Tuning a minibinder against a B12-binding domain-containing protein

The surface this binder covers on its target, a B12-binding domain-containing protein, consists of a largely hydrophobic beta strand and the helices and loops around it, where aliphatic side chains mix with charged ones. The target sequence, possibly one domain of the full protein, is: MKVVEKVREVNADIVAMSALLTTTMVHQKDVIEALEDIGIRSTVKVMVGGAPVTKEWVKQIGADGYSEDAIGAIKVAKQLLGQ

The starting binder has 82 residues: MPSFEVEREGDEIIFTRREENDPYIKFVFERAELPGYSLEELREIARRIRSFEEMEAWIERARREGRIPPGALFVIIYYKRQ

A model of the two together, with the target as the first chain:
């Protein structure tokens, strides 16, 4: 998965993913599972968002937080890291 | 003034912005082919976008016009500079 390779290559602090459709929400889970498979899940905060995303989905897939959109996720994530 | 750099890697289009004293921020369109855009068009768009708000507005317009598939996943990778 190319996104996960980029996360490892740059030692990313945050991955934020926005899904427009319920069917694309599964891709959010796929990314989280790939991060676990290569052993870097604990080094990255995963934010998820999009109209169909709920707090229950966040907990179900093991994401770290929620945002309404991917760009808003950057603002939230910067605040979390700055604390 | 800074603009986004753009590159294409297979099924992904990556916009990258580097801010002075700030980490890199990447926008990745995973599982999105942008058949309505050549790489040259994407580079021109990236030069004109000056803010994250303008990027979001462009993405939304392109999605409504059918130039970005509805199944695309927008991914942002945020990291600190070494």
């Amino acid at each position: 998965m190319k996104v996960v390779e980029k996360v490892r290559e740059v030692n990313a602090d945050i991955v934020a993913m926005s899904a427009l459709l319920t069917t694309t929400m599964v891709h959010q889970k796929d990314v989280i599972e790939a991060l676990e498979d290569i052993g870097i899940r604990s080094t990255v905060k995963v934010m998820v968002g999009g109209a169909p995303v709920t707090k229950e989905w966040v907990k179900q897939i093991g994401a770290d937080g929620y945002s309404e959109d991917a760009i808003g996720a950057i603002k939230v994530a910067k605040q979390l890291l700055g604390q | 003034m800074p603009s986004f750099e753009v590159e294409r890697e297979g099924d992904e289009i990556i916009f990258t912005r580097r801010e002075e004293n700030d980490p890199y921020i990447k926008f990745v369109f995973e599982r999105a082919e942008l058949p309505g855009y050549s790489l040259e068009e994407l580079r021109e768009i990236a030069r004109r976008i000056r803010s994250f708000e303008e990027m979001e507005a462009w993405i939304e317009r392109a999605r409504r016009e059918g130039r970005i598939p509805p199944g695309a996943l927008f991914v942002i990778i945020y990291y600190k500079r070494q």

All structures and outcomes here are computed, and no affinity measurement backs them up. Each round applies its changes to the current lead, meaning the best design so far.

Round 1. Val75Met is predicted to weaken binding. Neither this variant nor the start docks convincingly, so contacts cannot explain the result. The position is in the binder's fourth strand, where beta-branched valine may suit the backbone better than flexible methionine does.

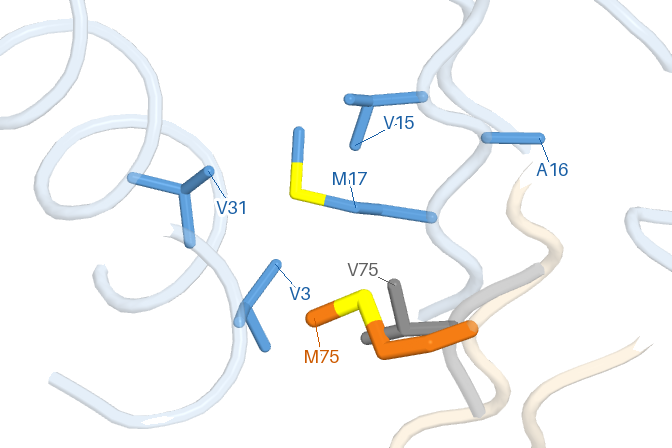
Val75Met, with the old side chain in gray, the new one in orange, and target Val3, Val15, Ala16, Met17 and Val31 in blue. In every panel, a dashed line is a polar contact in that particular model; some don't hold up in repeat predictions, and the text doesn't count them.

Round 2. Phe52His leaves predicted binding about the same. A smaller, more polar ring in the binder's second helix still gives no reliable placement on the target, and the start remains the current lead.

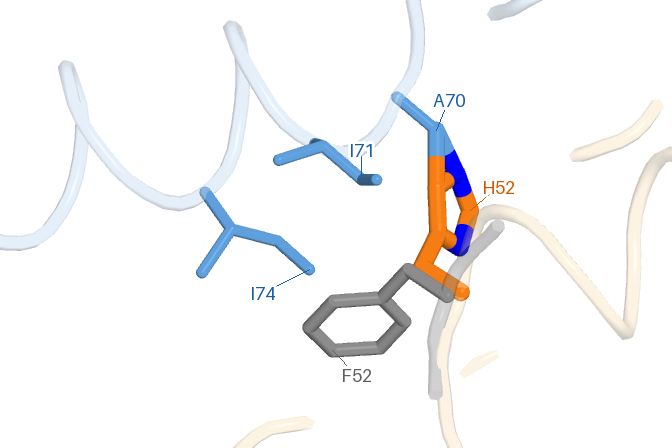
Phe52His near target Ala70, Ile71 and Ile74, with the old binder laid onto the new pose.

Round 3. Glu7Trp + Tyr79Phe is expected to give a weaker binder. The first strand trades a charge for a bulky ring, and the fourth loses a hydroxyl. With the docking still uncertain, neither change can be singled out, and both are dropped.

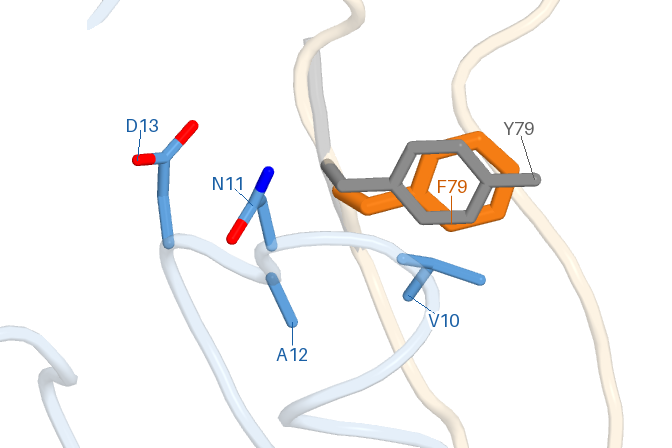
Tyr79Phe beside target Val10, Asn11, Ala12 and Asp13.

Round 4. Lys26Ala + Glu30Phe makes little difference to predicted binding. Two charged residues in the binder's third strand become nonpolar, but the added hydrophobic surface does not settle the binding mode. Neither is kept.

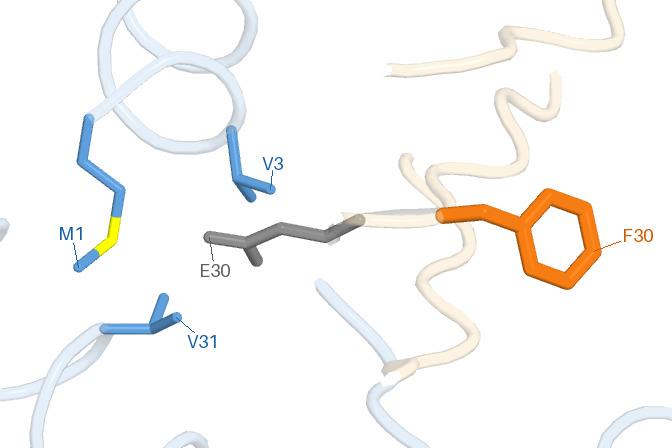
Glu30Phe with target Met1, Val3 and Val31.

Round 5. With Arg63Val + Ile76Pro, the modelled interface deteriorates. There are no trustworthy contacts to compare. Proline lacks the backbone NH used in sheet pairing and could disrupt the fourth strand, although valine is also a mediocre fit for the second helix. The start stays in place.

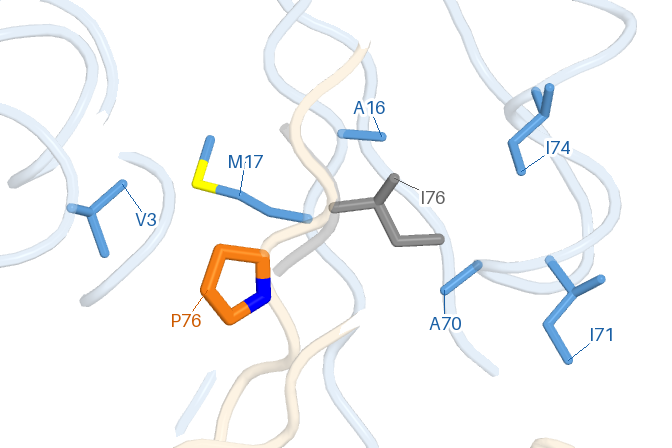
Ile76Pro among target Val3, Ala16, Met17, Ala70, Ile71 and Ile74.

Round 6. Arg31Trp + Phe52Tyr is predicted to bind about as well as the start. Contacts can now be read: binder Trp31, in a loop, rests against target His27, and binder Tyr52 against target Ile71. These aromatic contacts bring no net advantage, so the pair is set aside.

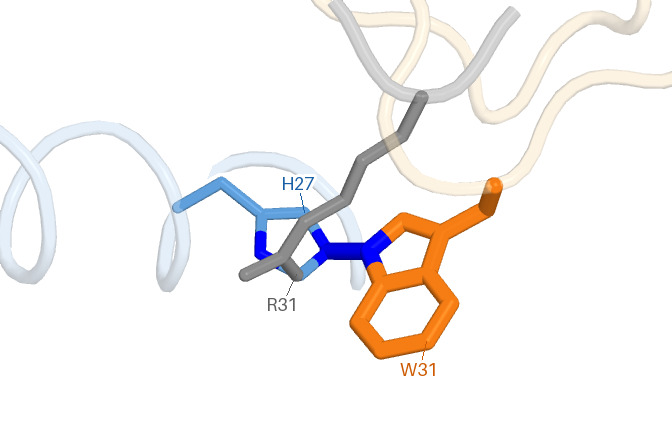
Arg31Trp beside target His27, with the old binder laid onto the new pose.

Round 7. Pro23Glu + Phe52Pro is predicted to strengthen binding greatly. Where the start had no dependable pose, binder Glu23 forms a salt bridge with target Lys78, and binder Pro52 sits against target Ile71. Removing proline may help the third strand, while a compact proline may suit the beginning of the second helix. The credit cannot be divided, and both changes enter the current lead.

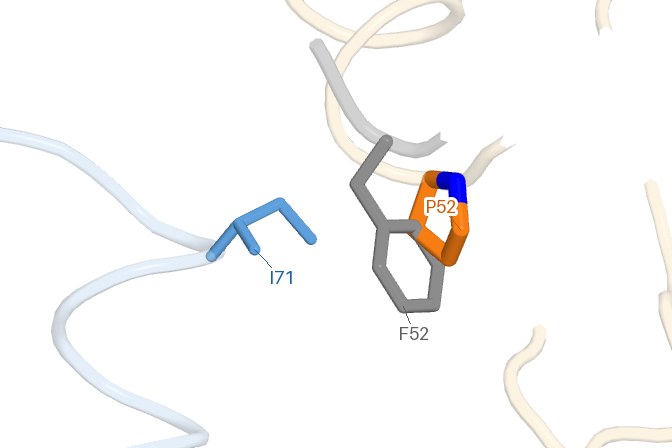
Phe52Pro next to target Ile71.

Round 8. Lys26Asp + Val28Glu makes the modelled interface deteriorate sharply. Binder position 26 goes from packing against target Lys6 to forming a salt bridge with it, but position 28 gives up target Val3 and only grazes Lys6. Binder Glu9 loses its own bridge to Lys6, and binder Glu12 and Phe27 lose contacts too. A new charge pair and a new backbone bond from binder Phe74 to target Ser18 apparently cannot repay those losses.

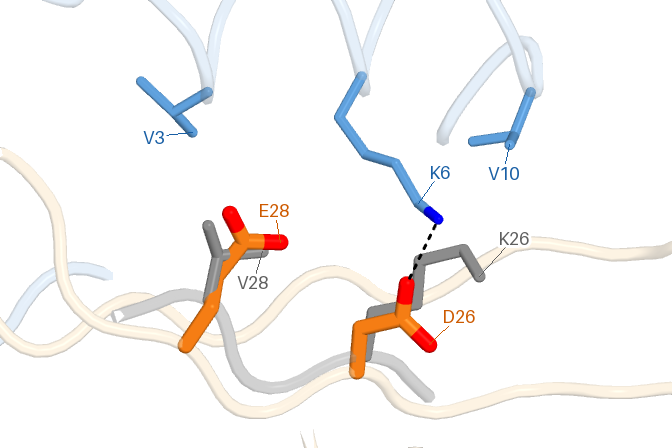
Lys26Asp + Val28Glu with target Val3, Lys6 and Val10.

Round 9. Phe27Met + Phe74Leu is expected to be a weaker binder. Met27 still touches target Ile71, and Leu74, in a binder loop, keeps its contact with target Ser18 while adding a backbone hydrogen bond. Despite other gains, binder Lys26 and Ile77 come off target Lys6, and binder Lys80 loses its backbone bond to target Asp13. Poorer seating of the fourth strand may be the cost.

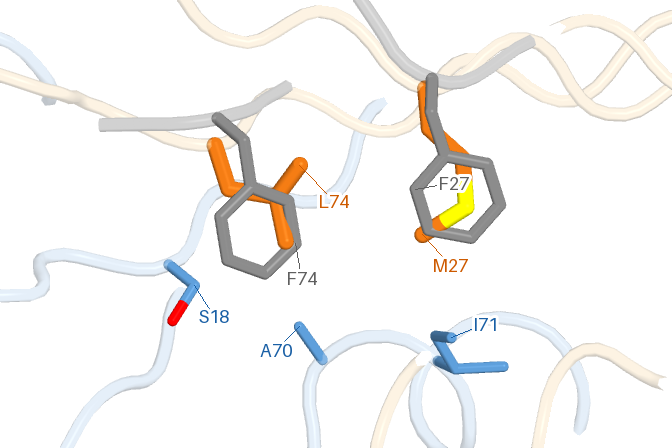
Phe27Met + Phe74Leu with target Ser18, Ala70 and Ile71.

Round 10. Phe27Trp is predicted to weaken binding. Phenylalanine packs against target Ile71, whereas the larger indole hardly reaches it. Binder Glu12 loses its hydrogen bond to target Val3 and binder Lys26 leaves target Lys6, although contacts form elsewhere. Tryptophan probably fits this space less well, and Phe27 stays.

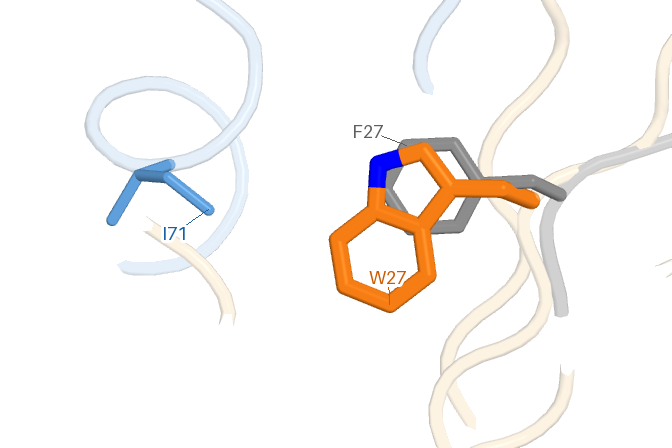
Phe27Trp beside target Ile71.

Round 11. Under Glu9Trp + Glu56Phe, the modelled interface deteriorates. Binder Glu9 had a salt bridge with target Lys6, and binder Glu56 hydrogen-bonded to the backbone of target Ala70 and Ile71. The rings offer only packing, and binder Phe27 and Pro52 lose touch with Ile71. Glu56 probably caps the start of that target helix, which could outweigh its closeness to the negative target Asp69. Both glutamates are retained.

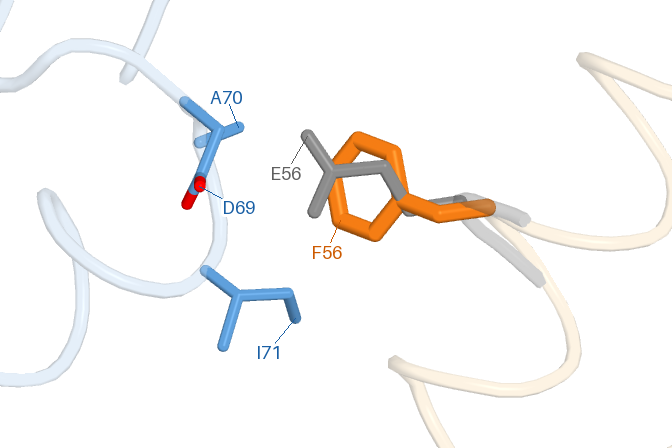
Glu56Phe with target Asp69, Ala70 and Ile71.

Round 12. Arg63Val leaves the modelled interface about as good as before. Either side chain lies against target Leu20, suggesting that a little aliphatic surface is enough here. The change is not kept, but it points to Ile76Pro as the likelier problem in round 5, albeit in a different background.

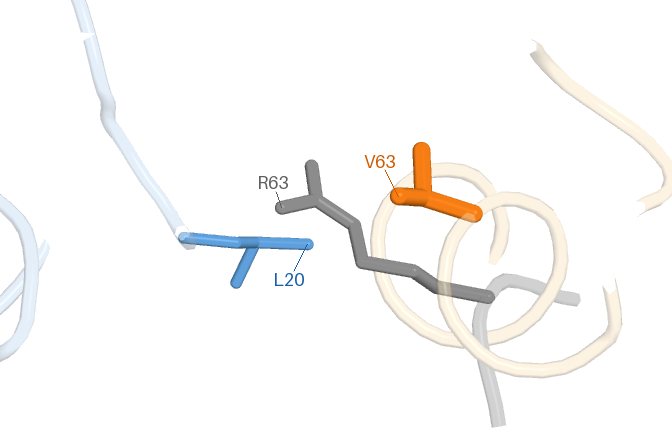
Arg63Val next to target Leu20.

Round 13. With Val6Ile + Glu12Leu, the modelled interface improves. Binder position 6 has no consistent target contact before or after. In the second strand, Leu12 gives up glutamate's hydrogen bond to the backbone of target Val3 and packs against both Lys2 and Val3. Nearby, binder Asp11 gains a salt bridge with target Lys2 and binder Ile14 meets target Lys6. Leu12 looks the likelier contributor, though it is not tested alone. Both changes join the current lead.

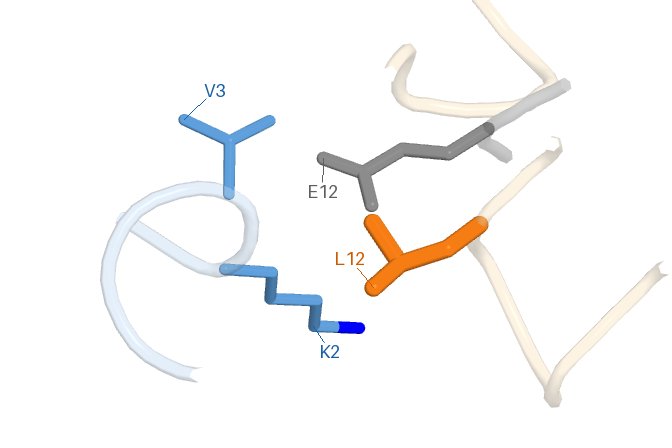
Glu12Leu with target Lys2 and Val3.

Round 14. Glu30Val + Ile77Trp is expected to be a much weaker binder. Position 30 goes from marginal contact to none that persists. Binder Ile77 lay against target Lys6, Val7 and Ala12; tryptophan loses Ala12 and reaches Val3 and Val15, while binder Ile14, Lys26 and Val28 all lose their packing. The big ring may wedge its neighbors away from the target helix.

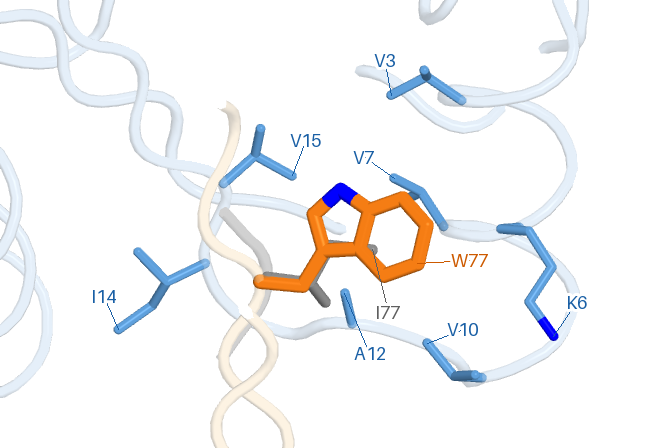
Ile77Trp among target Val3, Lys6, Val7, Val10, Ala12, Ile14 and Val15.

Round 15. Asp11Val is predicted to weaken binding severely. This binder loop residue had both packing and a salt bridge with target Lys2, and the variant no longer docks reliably at all. The lost charge may matter, as may loop shape, since aspartate suits tight turns much better than valine does.

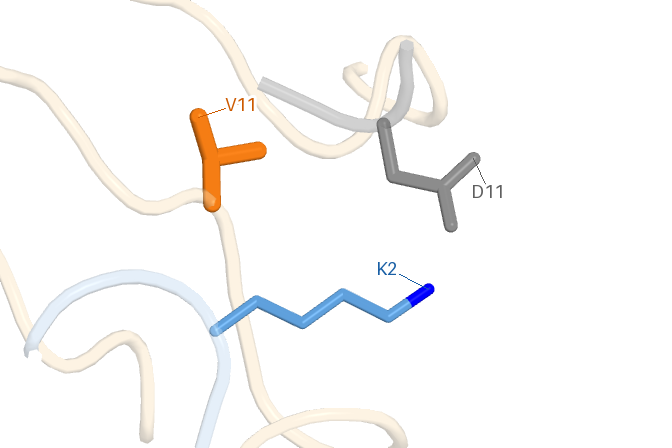
Asp11Val near target Lys2, with the variant laid onto the earlier design's pose.

Round 16. Glu23Asp has little effect on predicted binding. The shorter acid loses the salt bridge to target Lys78, while binder Tyr78 picks up a hydrogen bond to that lysine amid other small rearrangements. The bridge seems dispensable, though the current lead keeps Glu23.

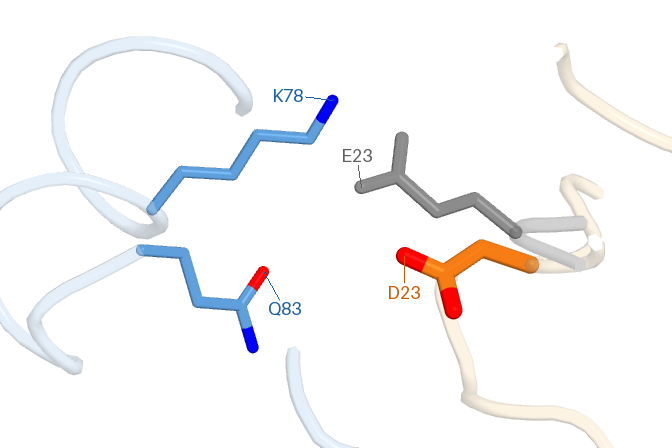
Glu23Asp with target Lys78 and Gln83.

Round 17. Phe74Pro is expected to make a stronger binder. Phenylalanine only brushed target Met17, and proline only brushes Ala16 and Met17, so direct contact explains little. Around it, binder Arg63 gains a hydrogen bond to the backbone of target Ser18, and binder Pro70 and Leu73 meet target Leu21 and Met17 respectively, while a few other contacts disappear. Proline may hold the loop in a useful shape ahead of the fourth strand. This becomes the current lead.

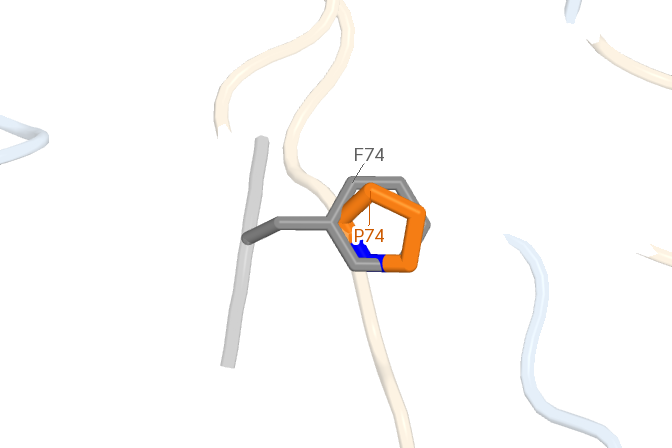
Phe74Pro, with no target residue close enough to be drawn.

Round 18. Glu23Asn leaves predicted binding essentially level. The neutral amide loses the bridge to target Lys78, and binder Arg63, Arg64 and Tyr78 each shed a contact. As with aspartate, this suggests that the salt bridge itself contributes little. The change is not adopted.

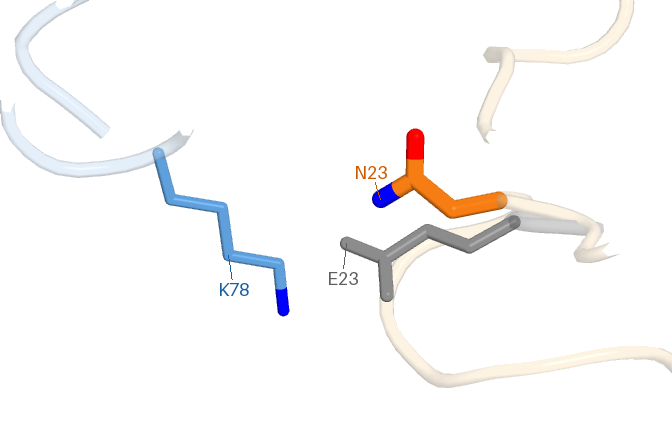
Glu23Asn beside target Lys78.

The best design overall comes from round 17 and carries Val6Ile + Glu12Leu + Pro23Glu + Phe52Pro + Phe74Pro. Its interface is confidently modelled, and it is expected to be a far stronger binder than the start. Its sequence is: MPSFEIEREGDLIIFTRREENDEYIKFVFERAELPGYSLEELREIARRIRSPEEMEAWIERARREGRIPPGALPVIIYYKRQ

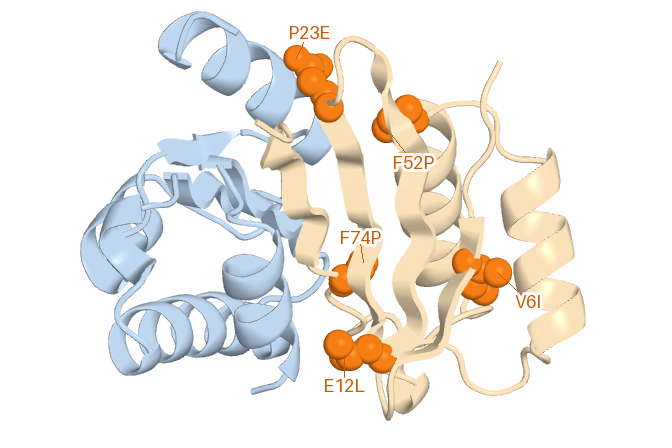
The whole final complex, with the target pale blue, the binder pale orange, and side chains that differ from the start as orange spheres.

For this target, the predictions favor a binder that pairs a strand with the target's own. Binder Ile76, Tyr78 and Lys80 make backbone hydrogen bonds along target Asp13, Ile14 and Ala16. Beside them, medium-sized aliphatic side chains at binder positions 12, 14, 28, 75 and 77 cover the target helix from Lys2 to Val7. On the other flank, binder Phe27 and Pro52 pack against target Ile71, and binder Glu56 bonds to the backbone there.

The predictions also favor proline at binder position 74, glutamate at 9 facing target Lys6, and aspartate at 11, although its bridge to target Lys2 is not among the final contacts. Binder positions 23 and 63 look more forgiving. They disfavor tryptophan at 27 and valine at 11 and, on the evidence of paired changes, extra bulk at 77, charge at 28, proline at 76, and aromatic rings in place of the acids at 9 and 56.